# Designing a minibinder for a carboxypeptidase-like regulatory domain-containing protein

The target is a carboxypeptidase-like regulatory domain-containing protein from Thiolapillus sp., and the sequence shown may be a single domain of it.

Target sequence: YQPSLRSPWLAAAALSPDSTSITGWIKGPAGAPLTANISAAQLEGSTWVTKAQVSSDPQTGYYAFPDLPEGKYRIKFESNNYDIEVWDKGDGATDYSQGKDVVVWKEDYFSQGGINATLMHKDVTSECIAGDDLNLTGFTVGTHDRTTTGMLATSPNAVVPEGAIVKLTAGSGIGFGKPFSVHNTGMLQAIVAPGISCP

The binder is an 87-residue miniprotein with this starting sequence: MKKRRFSGNLTVRQIYIDENGEEKEKEEELTFKSKKPFILIIKYDPENKKPTVKVLDEDGNVLEEKIYDVSKGKEIELDGEMIDTDD

Here is the predicted structure of the unmutated complex.
């Protein structure tokens, strides 16, 4: 009867995320599930204080906060290479003060579902290489401006992912390995410009 | 020798989903030469939903252009090269 004293049933029931509070999904711009960190905060005095953090499931994009105390929360969404978002403002809002309250109210059996975000990728700064060739294996989301005064080549299976903006500039030429792919909503601009220099 | 010649030989493949949900491919070759630098643009505008492949010279003249009418377009694939060929 030692297993009954370690009852995983009581512990599992007490810790069930579905018994609590705030759920939603996180997606990238093309609708694919996205792994993100989600933070829930409450206002204490004049400062928003993070009270809980969870991660979304990489295969489904869904997240759930555990059993949160009753109250008003604001929710922040973060992922590497994506702009921060705050519920329900979308891109460009990075501070809890810009957000909208999400109410946790346990007496109504109401879980706050649908607290969702579609994250937008960050811009990427440009790079210019002088006196050498540039070899690329692919791109992350965001904006890329890659330049060489020599030859630029991509390896096979390089991808401009959905939503990415890629500018390639080479002084001598550009070679695209087979295949080079530009996915839906992606953009490629490739320029052969002799006599270019890097700052 | 200040003569500049630019050439491109690209294979361009449009990948799309047909009405039966099957992935299909349409392949074309772009071959072009110019005495001026040129720019390859591949753009998919979600509002127009018509991916385009353009090759322009530095003055904005269109050397090659392909416009695909694919509401179910998946991607554009390419391979080949664009080079500055000195004489």

The site lies mainly between target residues Gly171 and Pro194. Its strands carry hydrophobic residues such as Phe176, Phe180, Val182, Leu188, Ala190 and Val192, while its loops supply Ser172, Lys178, Asn184 and Pro194.

All structures and binding outcomes here are computed predictions, with no affinity measurements behind them. Each mutant is made from, and compared with, the best design so far, called the reference.

## 1. Y44E

Problem: Tyr44, on binder strand 3, rests against the target's Asn184 and Thr185. What happens when a glutamate takes its place?

Solution: The modelled interface improves greatly, and this mutant becomes the reference. Glu44 still meets Asn184 but no longer lies against Thr185. A flexible, charged side chain may suit this polar loop better than a bulky ring, though the contacts alone do not explain so large a gain.

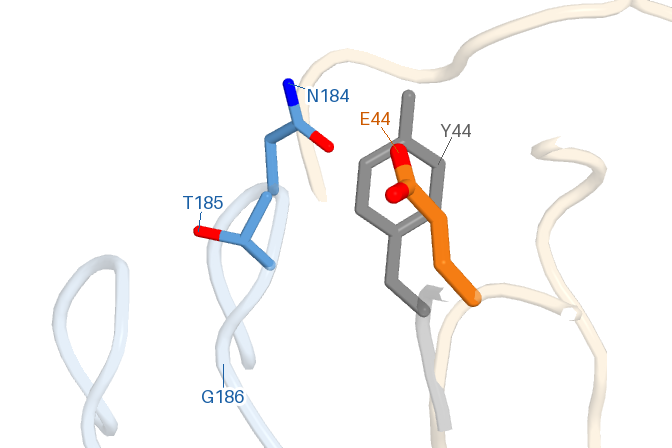
Y44E, with the old side chain in gray, the new one in orange, and target residues Asn184, Thr185 and Gly186 in blue. Each close-up shows one of several predicted models, with close polar atoms joined by dashes; some don't hold up in repeat predictions, and the text doesn't count them.

## 2. K72R

Problem: Lys72 sits in a binder loop and only grazes the target's Asn184. Does arginine make a difference?

Solution: The edit is predicted to be neutral, so the reference stands. Arg72 has no lasting contact with the target. Exchanging one positive residue for another at the rim probably changes little that the target encounters.

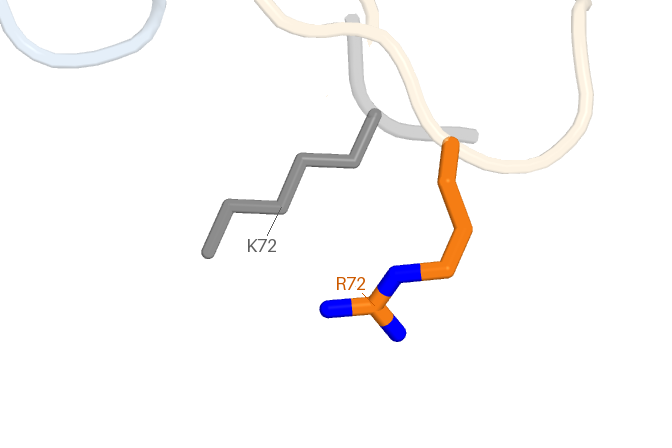
K72R, with the old binder laid onto the new pose and no target residue near enough to draw.

## 3. D84L

Problem: Asp84, on binder strand 7, lies against the target's Ser172 and shares a backbone hydrogen bond with it. How does leucine fare here?

Solution: This mutant is predicted to bind better and becomes the reference. Leu84 keeps the backbone bond and now leans on target Pro194. Elsewhere, binder Pro37 leaves Pro194, and binder Phe38 loses its backbone bond to target Val192. A nonpolar side chain plausibly suits the proline's surroundings well enough to outweigh those losses.

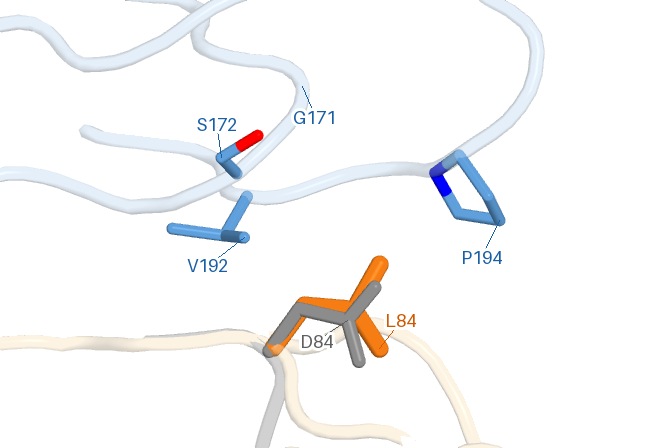
D84L beside target residues Gly171, Ser172, Val192 and Pro194.

## 4. I76G

Problem: Ile76, on binder strand 6, pairs with the target's Val182 through a backbone hydrogen bond. What follows when glycine removes the side chain?

Solution: The modelled interface deteriorates, and Ile76 stays. Gly76 makes the same backbone bond, and binder Leu84 even gains contact with target Ser172, so lost contacts are not the explanation. Glycine is flexible and forms strands poorly, which may loosen this part of the binder.

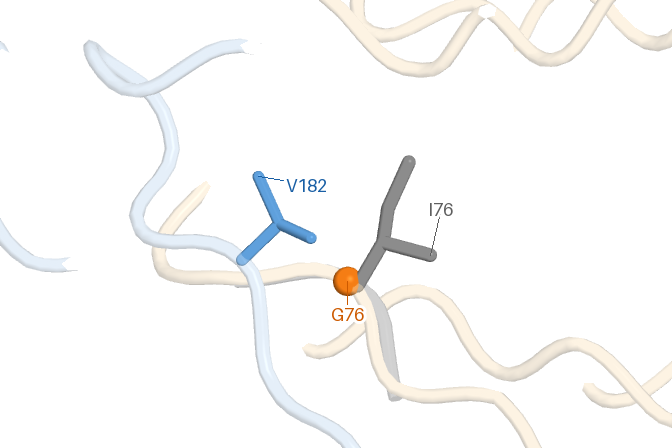
I76G opposite the target's Val182.

## 5. G80S

Problem: Gly80, in a binder loop, forms a backbone hydrogen bond with the target's Phe176. What does serine do here?

Solution: The mutant is far less likely to bind, by the model, and is set aside. Ser80 loses the bond and only brushes target Gly175 and Phe176. Binder Leu10 and Glu77 lose their respective contacts with target Phe176 and Pro179, while binder Pro37 shifts from target Ala193 to Pro194. A new salt bridge from binder Asp79 to target Lys178 does not compensate. The loop probably needs glycine's small size or backbone freedom to sit against the target.

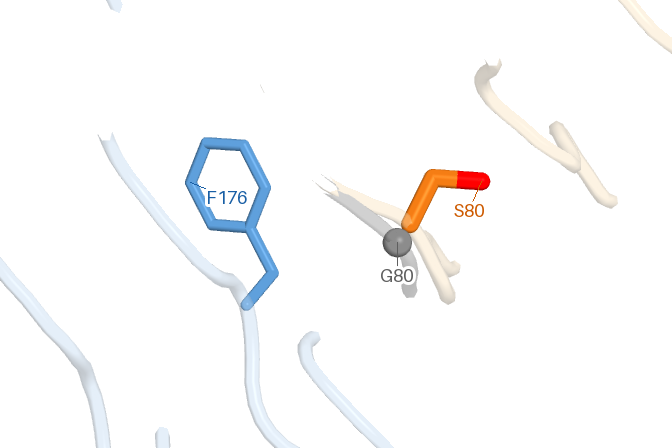
G80S next to the target's Phe176.

## 6. I83R

Problem: Ile83, on binder strand 7, makes only glancing contact with the target's Ser172, Gly173 and Val192. How does a long, charged arginine compare?

Solution: The two are about level by the score, and the reference is unchanged. Arg83 reaches target Met151, but this new contact apparently adds little.

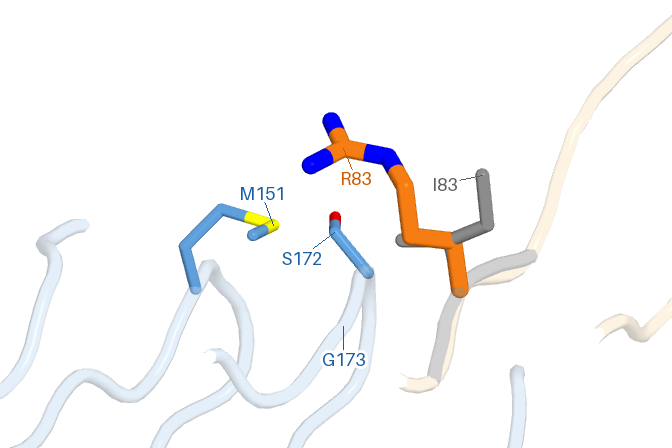
I83R with target residues Met151, Ser172 and Gly173.

## 7. I39N

Problem: Ile39, on binder strand 3, lies across the target's Gln189 and Ile191. What is the effect of a polar asparagine?

Solution: Predicted binding is about the same, so Ile39 remains. Asn39 hydrogen-bonds to Gln189 and still touches Ile191. Among the shifts elsewhere, binder Phe38 regains its backbone bond to target Val192, while binder Met82 parts from target Phe176. The polar gains may roughly offset the reduced hydrophobic packing.

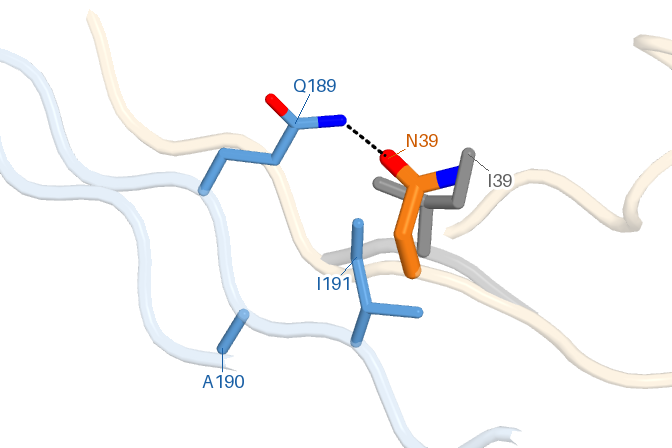
I39N facing target residues Gln189, Ala190 and Ile191.

## 8. P37E

Problem: Pro37, in the binder loop before strand 3, touches the target's Ala193. What comes of exchanging its rigid ring for glutamate?

Solution: The modelled interface is neither better nor worse, and the edit is not kept. Glu37 contacts both Ala193 and Pro194 of the target, while binder Met82 loses contact with target Phe176. Proline's rigidity seems dispensable here.

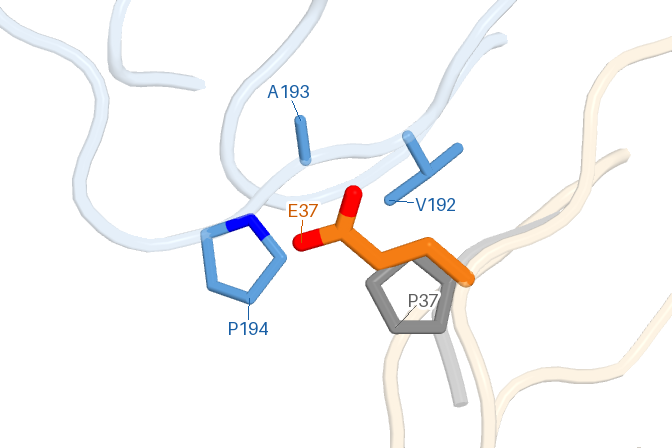
P37E near target residues Val192, Ala193 and Pro194.

## 9. E75Q

Problem: In the reference, Glu75 on binder strand 6 skims the target from Ser181 to Asn184. Does removing its charge with glutamine matter?

Solution: The mutant is about as likely to bind, by the model, and the reference holds. Gln75 skims the same residues just as lightly, suggesting that the negative charge contributes little.

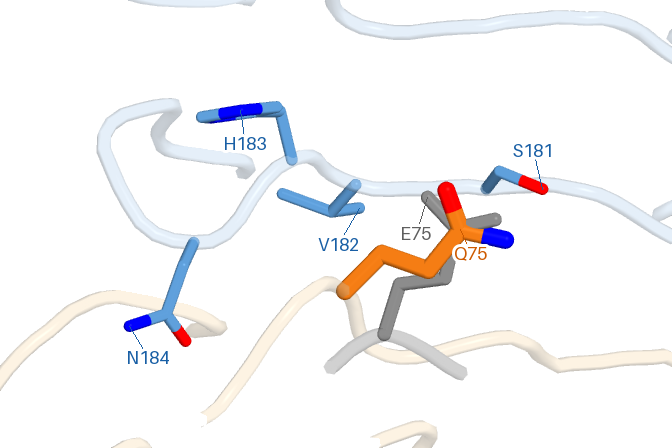
E75Q alongside target residues Ser181, Val182, His183 and Asn184.

## 10. I76V

Problem: Binder Ile76 is joined by its backbone to the target's Val182. How does valine, one carbon smaller, perform?

Solution: This edit is predicted to be neutral and is not carried forward. Val76 preserves the backbone bond. Valine and isoleucine are both beta-branched and favor strands, so the contrast with glycine suggests that this side chain's job is to support the binder's strand.

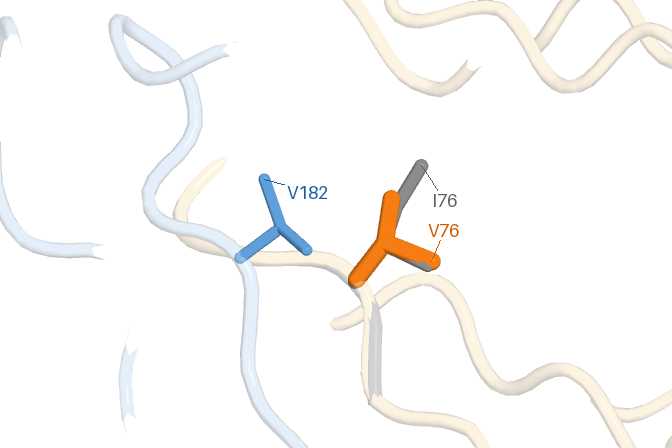
I76V opposite the target's Val182.

## 11. L40W

Problem: Leu40, on binder strand 3, nestles against the target's Phe176 and Ala190 and forms a backbone hydrogen bond with Ala190. What does the larger tryptophan do?

Solution: The mutant is predicted to bind worse, so Leu40 is retained. Trp40 keeps the backbone bond but loses the side-chain packing with both residues. Binder Met82 moves from target Phe176 to Ile191, binder Pro37 leaves target Ala193, and binder Ile41 picks up target Met187 and Gln189. The indole ring is probably too large for leucine's space and disturbs the surrounding fit.

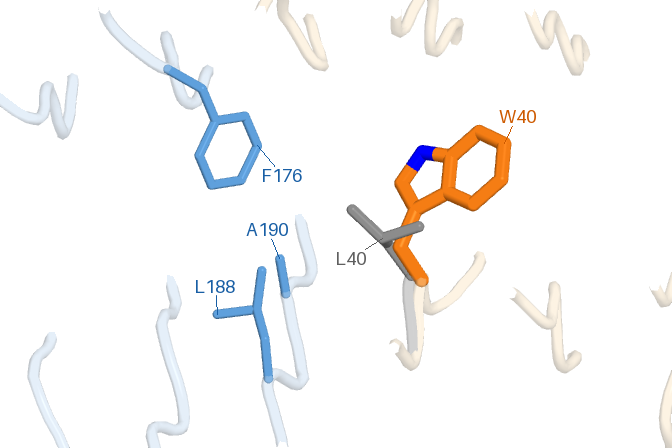
L40W with target residues Phe176, Leu188 and Ala190.

## 12. I42V

Problem: Ile42, on binder strand 3, contacts the target's Val182 and Leu188, with a backbone hydrogen bond to the latter. What happens on trimming it to valine?

Solution: By the score, the mutant is on a par with the reference, which stays. Val42 keeps all these interactions, so a slightly smaller branched side chain appears sufficient for this hydrophobic patch.

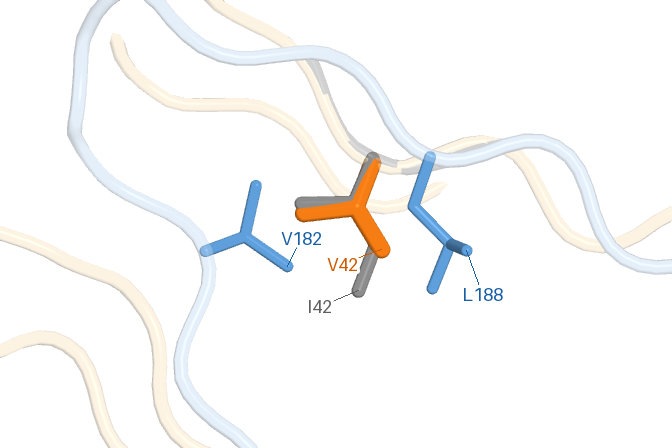
I42V beside target residues Val182 and Leu188.

## 13. E75R

Problem: Binder Glu75 has only faint contact with the target's Ser181 to Asn184. What does reversing its charge with arginine bring?

Solution: Predicted binding hardly moves, and Glu75 stays. Arg75 settles against target His183, while binder Pro37 loses contact with target Ala193. With negative, neutral and positive residues faring alike, charge seems unimportant at this position.

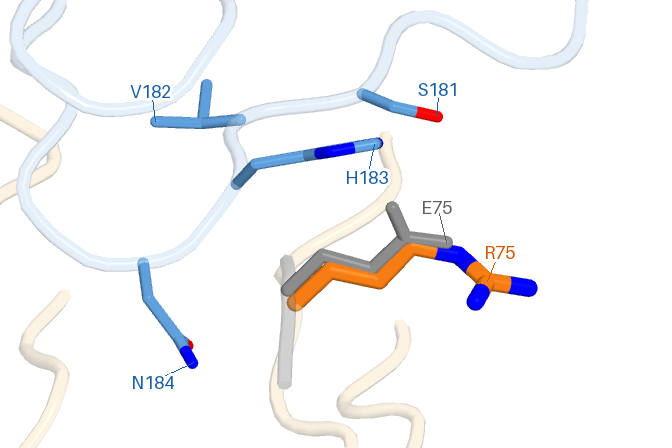
E75R alongside target residues Ser181, Val182, His183 and Asn184.

## 14. F38I

Problem: In the reference, Phe38 on binder strand 3 scarcely reaches the target's Ala190, Ile191 and Val192. How does isoleucine compare?

Solution: The edit is predicted to be beneficial, and the mutant becomes the reference. Ile38 restores the backbone hydrogen bond to Val192 that disappeared with D84L. Binder Leu84 gains contact with target Ser172, although binder Met82 loses its contact with target Phe176. A beta-branched residue may hold this end of the strand in better shape for pairing. The bond is unlikely to be the whole reason, since it also returns in the neutral I39N.

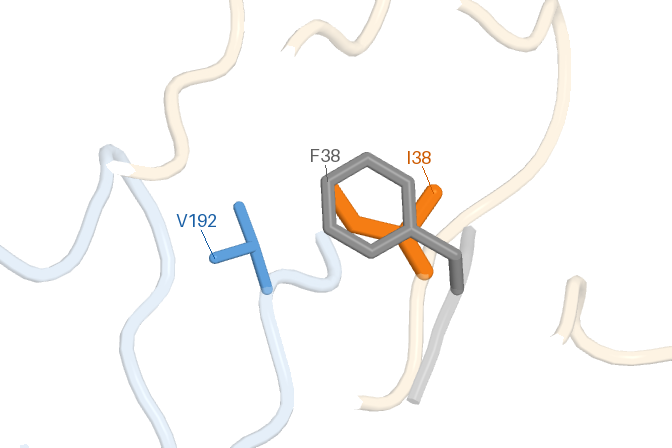
F38I next to the target's Val192.

## 15. D79V

Problem: Asp79, on binder strand 6, rests against the target's Lys178. What results from putting a nonpolar valine there?

Solution: The modelled interface holds steady, and the reference keeps Asp79. Val79 touches both Lys178 and the neighboring Pro179. Added nonpolar contact may balance whatever charge attraction is lost.

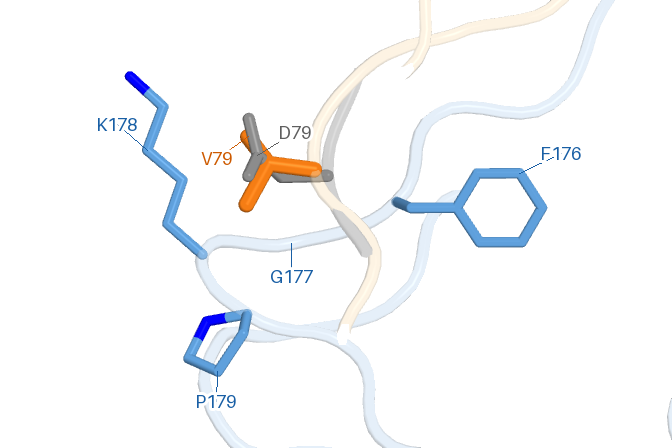
D79V with target residues Phe176, Gly177, Lys178 and Pro179.

## 16. K43L

Problem: Lys43, on binder strand 3, lies along the target's Met187. Does leucine change the picture?

Solution: The mutant is predicted to bind about as well and is not adopted. Leu43 meets the same methionine. The hydrocarbon portion of lysine probably already provides what leucine can offer here.

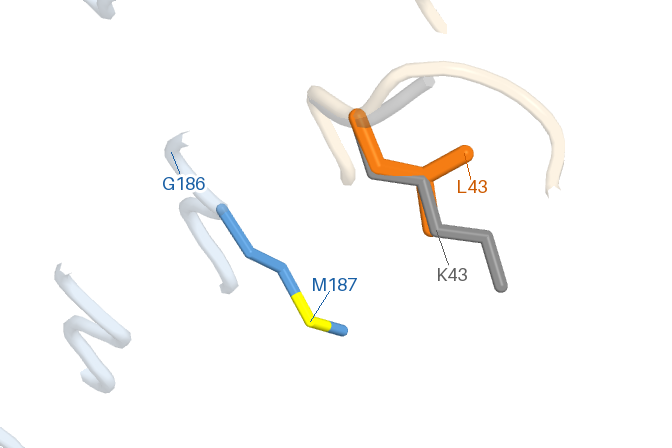
K43L near target residues Gly186 and Met187, with the old binder laid onto the new pose.

## 17. R13E

Problem: Arg13, on binder strand 1, sits near the target's Lys178, which is also positive. What is the effect of switching to glutamate?

Solution: The edit is predicted to be neutral, leaving the reference in place. Glu13 removes the like-charge pairing but forms no stable contact with the target. Any repulsion is probably weak, perhaps because water screens these flexible side chains.

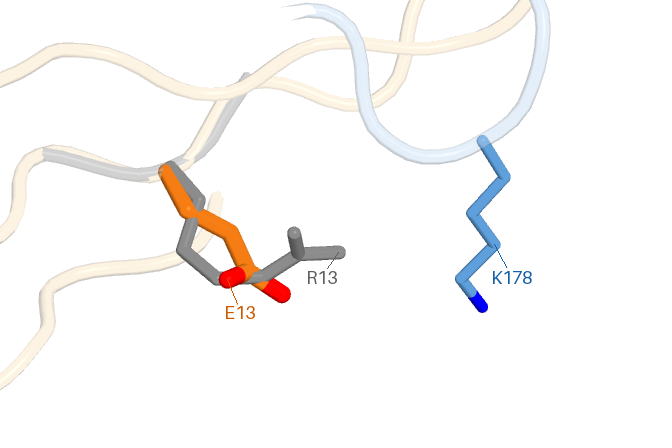
R13E with the target's Lys178.

## The best design

The best design carries Y44E+D84L+F38I. It is far superior to the starting design by the score, and its interface is predicted with confidence.

Final sequence: MKKRRFSGNLTVRQIYIDENGEEKEKEEELTFKSKKPIILIIKEDPENKKPTVKVLDEDGNVLEEKIYDVSKGKEIELDGEMILTDD

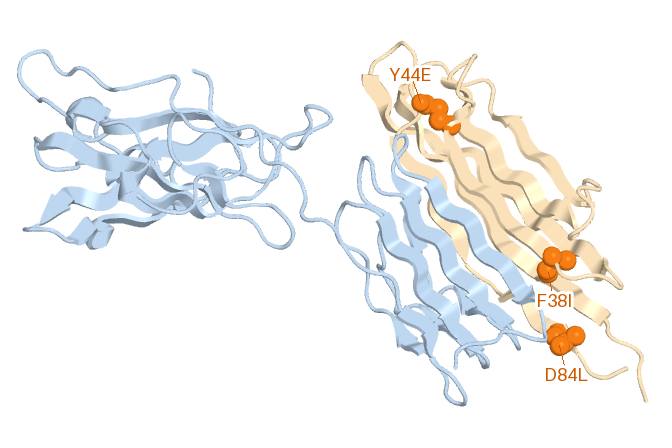
The whole final complex, with the target in pale blue, the binder in pale orange and the side chains that differ from the start as orange spheres.

## What this target wants from a binder

The predictions favor a binder that pairs backbone to backbone with the site. On binder strand 3, Ile38, Leu40 and Ile42 bond to target Val192, Ala190 and Leu188, respectively. On strand 6, Lys74, Ile76 and Leu78 bond to target Asn184, Val182 and Phe180. Binder Gly80, Met82 and Leu84 continue the pattern with target Phe176, Ile174 and Ser172.

Hydrophobic side chains complete the modelled interface. Binder Leu10, Leu40 and Leu78 gather on target Phe176, binder Ile42 covers target Val182 and Leu188, and binder Phe6 and Met82 meet target Val192.

Among the binder residues compared, the predictions favor glycine at 80, leucine at 40, isoleucine at 38, and either isoleucine or valine at 42 and 76. They prefer leucine to aspartate at 84 and strongly prefer glutamate to tyrosine at 44, although Glu44 has no steady target contact in the final model. Binder positions 13, 37, 39, 43, 72, 75, 79 and 83 tolerate the edits tried without predicted gain, even where a new contact appears.

By the same predictions, the things to avoid are adding a side chain at 80, removing the one at 76, and placing a bulky ring at 40.